# Design review: an antibody Fv against DNA transformation protein TfoX

Target, TfoX from Pseudomonadota: MVSEYIEYLKEAFAEFGEIRARKMFGGYGLYHDDVMIGLVAEDTLYLKVDSETVSCFEERGLSQFMYPKGQKMVGMSYYQAPEEALEDPSEMCHWATLAYGAALRSRQ

Starting Fv, numbered sequentially along each chain: VH: QVQLQESGPGLVKPSQTLSLTCSFSGFTEIAPFSGWGWIRQPSGKGLEWLAYILYNGKTYYNPSLKSRLTISKDTSKNQVSLKITSVTAADTAVYFCARYVEFGFRYWGQGTLVTVSS VL: DIQMTQSTSSLSASVGDRVTITCRASQRIDGNLAWYQQKPGKAVKLLIYYASSLQSGVPSRFSGSGSGTDYTLTISSLQQEDFATYFCQQLYSDALTFGQGTKLEIK

The predicted pose of the binder on its target:
């Protein structure tokens, strides 16, 4: 069953292109061209980043997706999408393009 | 090298609580939505999923057994545990722990046999 | 709960054969289906995830296909080491279920 938030995201990504949500335990992976560009956990969208793009997210104070490992938290290469991307498809197109680029580079 | 190893009592009397521990090592990858599960297999029968615990501690249980099951994780000891209360002969099975990563249980232990008998 | 049915419980084949094992879900599962191999006394191995993606280290003679409710595992040219029991599993719902298993035996 796909959530209302997932259906909303398809509209927000409309100018970027088609996305597909694939259910995982605890959330969804978001895919474009079979490449995972983001994830959704607890109705929060996180976008893929790498060393070339992470500063764009950090400059805005966006939260990193965190994973517990032993007794400490480690960050994953996913950062919360900015609010304007959720509200404006042309803004999402920019941020999704950064995420897709980061995702393609991580596959090399 | 990824390894999972189940540890259990071997023999448990009816009405008692069955406790199982899975020790894991060699996991260096970080993957979204990863977690650990327990699956059992009675002799000559199929696989039955019991429970799993997500990376953030959220738990999920087989609805037919939910009231009897408790899964927990101790990340400081690299262990995942399962308890099954009020056991009967129907709980006799080989018990597997397994690690879920993106759409599947990708790493499994060898399993441990638990027999429920007086 | 989503019921997973493997209608064939046992199947005999020879080395070199093309083998197809089927699995049907009681409702649509959006391709969130895995195939596992089990040999006696051995750990279970994941073969295929998300209906058609091959797990790392699994030989390319294994493939998966299907959509909606109907899924298949194909072994294109059966090898001696492929005689095992094969299980499908849906991971679409939070209440995971396995098929009953299909035992592949040497003929």

All structures and binding changes were computed by a predictive model, and none was measured.

## Heavy-chain Ile30Phe + Tyr55Met

Ile30 in CDR-H1 rested against target Tyr67, Val74 and Met76, and Tyr55 in CDR-H2 against target Phe65, Tyr67 and Pro68. The short version of the prediction: likely no change, so the starting design remained the current lead.

Phe30 only grazed the target, and Met55 kept just target Tyr67. New contacts with target Tyr28 and Gly26 may have offset those losses.

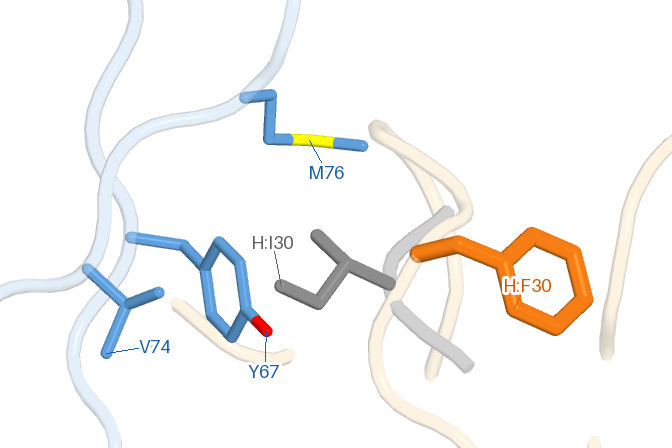
Heavy-chain Ile30Phe, with the old side chain gray, the new one orange, and target Tyr67, Val74 and Met76 blue. Only one of the repeated predictions is pictured each time, with dashes for its possible hydrogen bonds; a bond that most other predictions lack is treated as absent in the text.

## Light-chain Tyr50Asp

Tyr50 in CDR-L2 lay against target Arg22. I'd call this swap a heavy loser for predicted binding.

Asp50 still touched target Arg22 and formed salt bridges with it and Arg20. Those charge pairs apparently could not replace an aromatic face against the arginine.

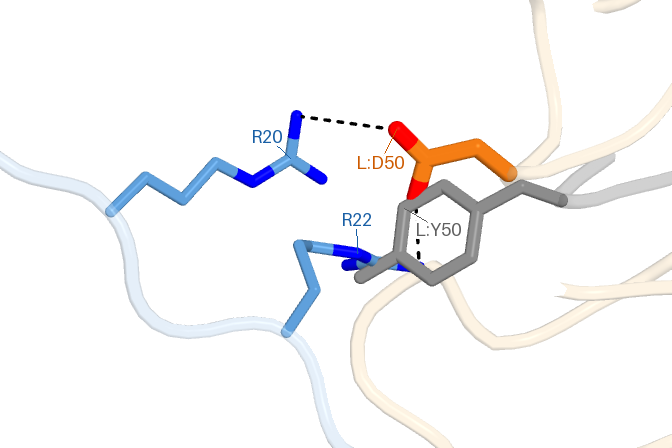
Light-chain Tyr50Asp beside target Arg20 and Arg22.

## Light-chain Tyr50Gln

The same tyrosine on target Arg22 became a neutral amide. Incorporating Tyr50Gln was predicted to reduce affinity sharply.

Gln50 also reached target Arg22. Since both charged and neutral replacements fared badly, the missing ring was the likelier cause.

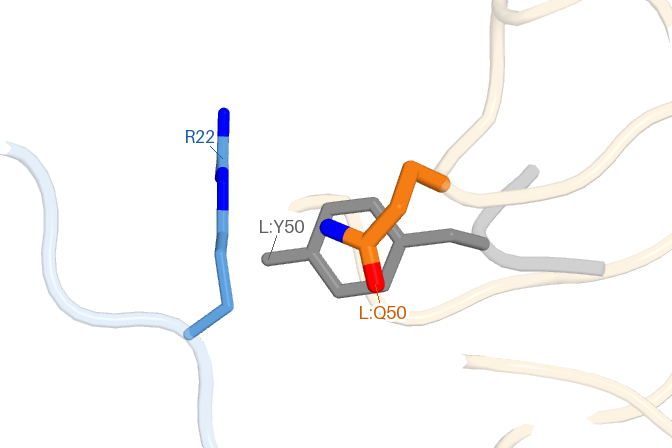
Light-chain Tyr50Gln beside target Arg22.

## Heavy-chain Ile30Glu + Phe33Thr

In CDR-H1, Ile30 touched target Tyr67, Val74 and Met76, while Phe33 covered the target's Met24–Gly27 loop, Leu39 and Ala41. For the modelled complex, this variant was strongly affinity-reducing.

No reliable pose emerged, so its contacts could not be read. Losing the large Phe33 ring was a plausible cause, but neither swap was tested alone.

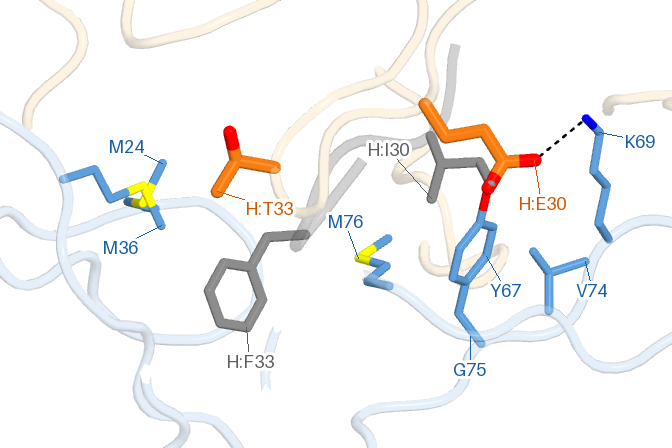
Heavy-chain Ile30Glu + Phe33Thr with target residues including Met24, Tyr67 and Met76.

## Light-chain Tyr92Leu

Tyr92 in CDR-L3 hydrogen-bonded to the backbone of target Met1. Predicted binding deteriorated after the swap.

Leu92 leaned on target Lys23 instead, and light-chain Asn32 lost its bond to that lysine's backbone. Removing the tyrosine's hydrogen bond may have contributed.

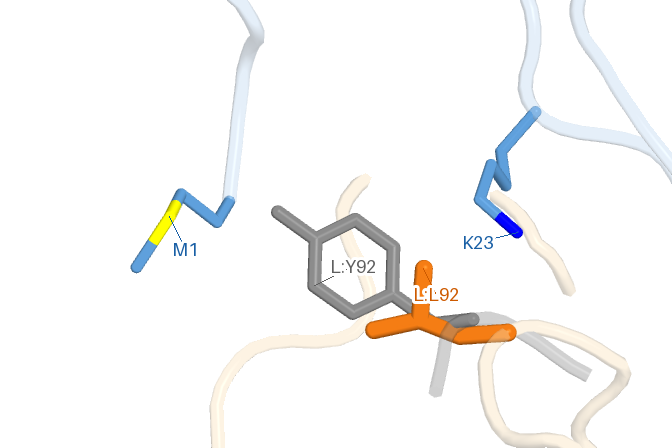
Light-chain Tyr92Leu with target Met1 and Lys23.

## Heavy-chain Phe33Tyr + Tyr52Trp

Phe33 covered the target's Met24–Gly27 loop, Leu39 and Ala41, and Tyr52 in CDR-H2 met target Phe25. This variant versus the current lead: predicted equivalent.

Tyr33 held the loop but traded its other contacts for a hydrogen bond to the target's Val40 backbone. Trp52 stayed on target Phe25. Keeping both positions aromatic probably preserved most of the fit.

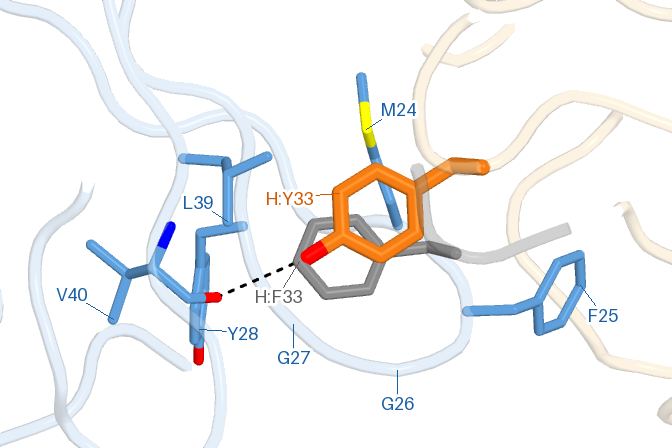
Heavy-chain Phe33Tyr with target Met24–Tyr28, Leu39 and Val40.

## Heavy-chain Leu54Asn

Leu54 in CDR-H2 was another neighbour of target Phe25. In short, the prediction was for no real change.

Asn54 merely brushed target Gly26. The leucine contact seemed dispensable, perhaps because several other binder side chains surrounded target Phe25.

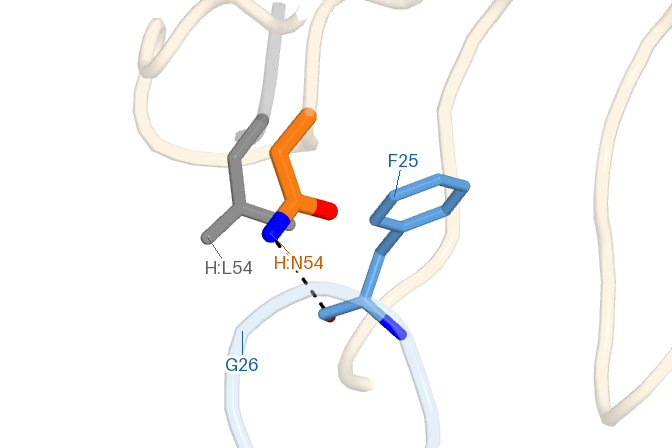
Heavy-chain Leu54Asn near target Phe25 and Gly26.

## Heavy-chain Leu54Arg

The same leucine on target Phe25 became a long, positive residue. On the prediction, I'd call it a loser by a wide margin.

Arg54 hydrogen-bonded to the target's Gly26 backbone. Asparagine had surrendered the leucine contact without penalty, so arginine's bulk or charge was the more likely problem.

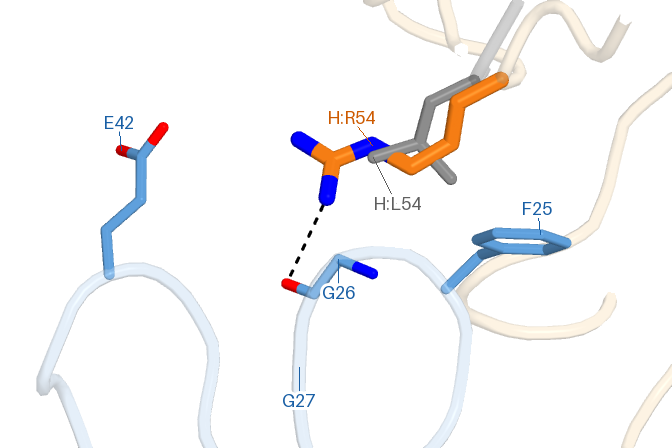
Heavy-chain Leu54Arg with target Phe25, Gly26, Gly27 and Glu42.

## Heavy-chain Ile30Asp + Tyr52Leu

Ile30 made nonpolar contacts with target Tyr67, Val74 and Met76, and Tyr52 touched target Phe25. Incorporating both swaps was predicted to boost affinity, and this variant became the current lead.

Asp30 formed a salt bridge with target Lys48 and hydrogen bonds to the backbone and side chain of target Ser77. Leu52 retained target Phe25. A short carboxylate plausibly suited that cluster of donors, although the gain could not be assigned to either swap alone.

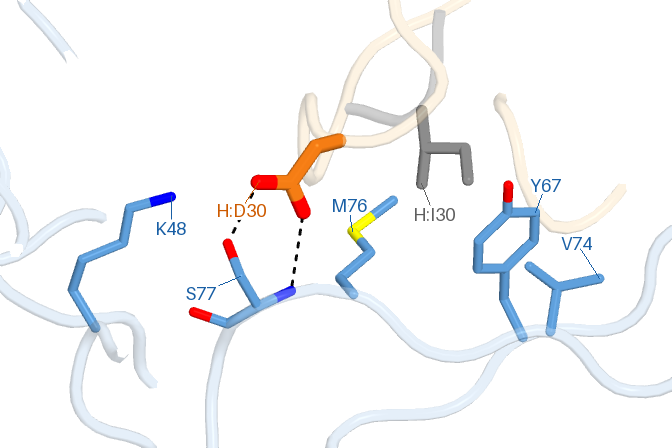
Heavy-chain Ile30Asp with target Lys48, Tyr67, Val74, Met76 and Ser77.

## Heavy-chain Phe103Asp

Phe103 in CDR-H3 nestled against target Arg22, Met24 and Tyr31. Modelled binding weakened after the swap.

Asp103 scarcely reached target Arg22 and Lys23 and made no salt bridge. As at light-chain position 50, this basic patch seemed to prefer a ring to an opposite charge.

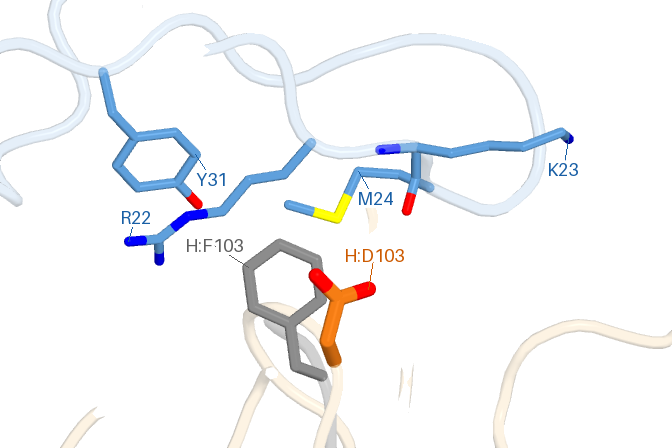
Heavy-chain Phe103Asp with target Arg22, Lys23, Met24 and Tyr31.

## Heavy-chain Ala31Phe

Ala31 in CDR-H1 only skimmed target Met76. Against the current lead, Ala31Phe was computed to be equivalent.

Phe31 made the same marginal contact, suggesting that the added ring found little to rest on.

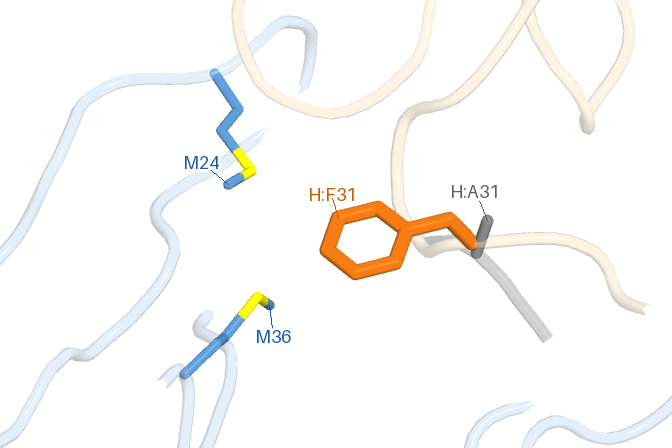
Heavy-chain Ala31Phe with target Met24 and Met36.

## Heavy-chain Tyr100Gly

Tyr100 in CDR-H3 sat against target Phe25. The short version: predicted binding was about the same.

Gly100 left almost no contact, and the pose shifted, bringing heavy-chain Phe33 onto target Phe25. That rearrangement may have compensated for the missing ring.

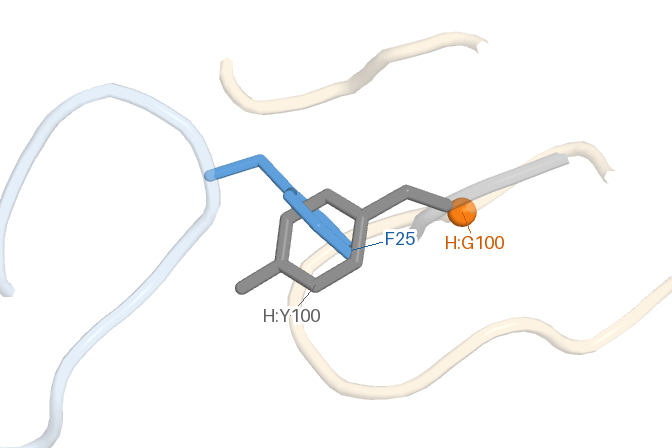
Heavy-chain Tyr100Gly near target Phe25, with the old binder laid onto the new pose.

## Heavy-chain Tyr55Ile

In the current lead, Tyr55 touched target Phe65, Tyr67 and Met76. I'd call Tyr55Ile a winner for predicted binding, and it was carried forward.

Ile55 kept target Tyr67 and Met76 but gave up Phe65. A compact, branched side chain may have fitted this nonpolar patch more comfortably, though the contacts alone did not explain the gain.

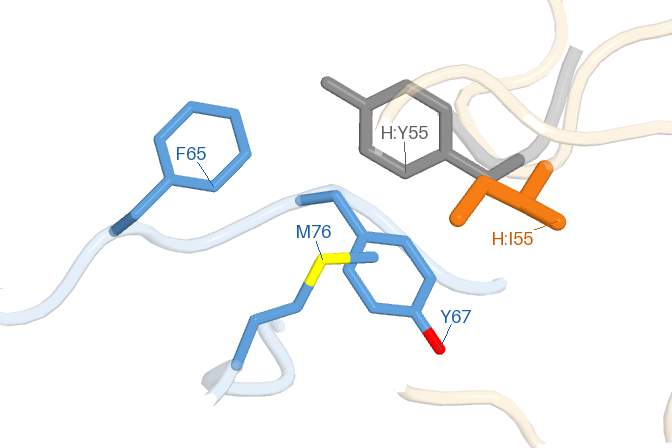
Heavy-chain Tyr55Ile with target Phe65, Tyr67 and Met76.

## Heavy-chain Glu102Val

Glu102 in CDR-H3 hydrogen-bonded to target Tyr31 in the current lead. Incorporating valine was predicted to cut affinity severely.

Val102 settled against target Met24 and could not accept the tyrosine's hydrogen bond. That loss probably outweighed the backbone hydrogen bonds gained elsewhere.

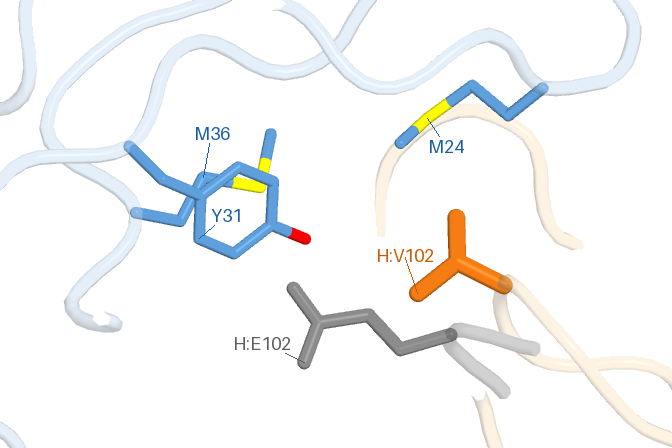
Heavy-chain Glu102Val with target Met24, Tyr31 and Met36.

## Heavy-chain Phe33Trp + light-chain Asp94Tyr

Phe33 now contacted target Met24, Gly26, Gly27 and Leu39, while Asp94 in CDR-L3 hardly reached target Phe25. In the modelled complex, this variant was affinity-enhancing, and it became the current lead.

Trp33 kept the old contacts and added target Phe25, Ala41 and Phe65. Tyr94 lay against target Phe25 and hydrogen-bonded to its backbone, while light-chain Ser53 gained a bond to target Asp34. The larger aromatics probably enclosed the loop more fully, but their separate contributions were unresolved.

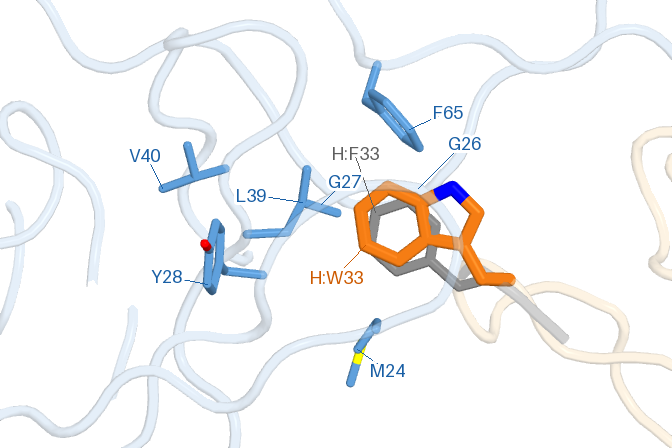
Heavy-chain Phe33Trp with target residues including Met24, Gly26, Gly27, Leu39 and Phe65.

## Light-chain Asn32Glu

Asn32 in CDR-L1 by now only grazed target Lys23. Predicted binding remained comparable after the swap, which was not kept.

Glu32 likewise brushed the lysine without forming a salt bridge, so the added charge apparently contributed little.

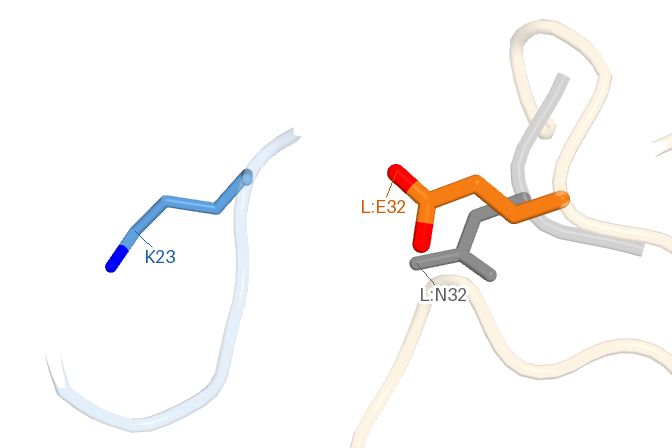
Light-chain Asn32Glu beside target Lys23.

## The resulting design

The best design combined heavy-chain Ile30Asp + Phe33Trp + Tyr52Leu + Tyr55Ile with light-chain Asp94Tyr. Its predicted binding was far better than the starting design's, and its interface was modelled with confidence.

Final Fv: VH: QVQLQESGPGLVKPSQTLSLTCSFSGFTEDAPWSGWGWIRQPSGKGLEWLALILINGKTYYNPSLKSRLTISKDTSKNQVSLKITSVTAADTAVYFCARYVEFGFRYWGQGTLVTVSS VL: DIQMTQSTSSLSASVGDRVTITCRASQRIDGNLAWYQQKPGKAVKLLIYYASSLQSGVPSRFSGSGSGTDYTLTISSLQQEDFATYFCQQLYSYALTFGQGTKLEIK

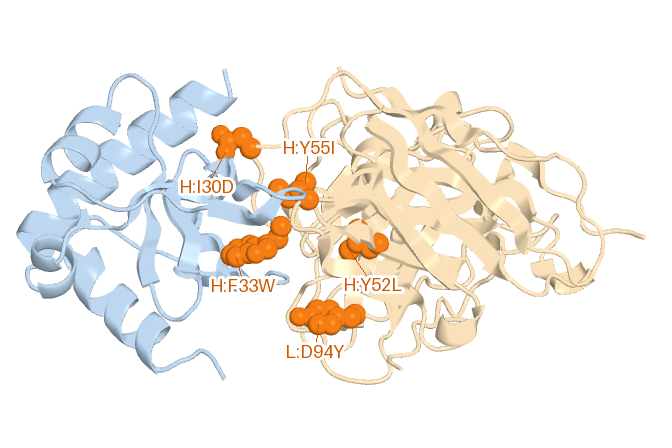
The final complex, with the target pale blue, the binder pale orange and the changed side chains as orange spheres.

## What TfoX wants from a binder

The predictions favored surrounding the target's Met24–Gly27 loop, especially Phe25, with aromatic and nonpolar side chains. The best design used a large ring at heavy-chain 33 and tyrosine at light-chain 94, supported by heavy-chain Leu52, Leu54, Tyr60 and Tyr100.

Nearby, they favored isoleucine at heavy-chain 55 against target Tyr67 and Met76. Aspartate at heavy-chain 30, favored as part of a double swap, engaged target Lys48 and Ser77. Around target Arg22 and Tyr31, the preference was to keep rings at light-chain 50 and heavy-chain 103, with a hydrogen-bonding glutamate at heavy-chain 102.

The predictions argued against trading those rings for acids, even beside basic target residues, and against glutamine at light-chain 50, leucine at light-chain 92, arginine at heavy-chain 54 and valine at heavy-chain 102. Heavy-chain Ile30Glu + Phe33Thr was also strongly disfavored. Heavy-chain 31 and 100 and light-chain 32 each tolerated the one swap tried, with no predicted gain.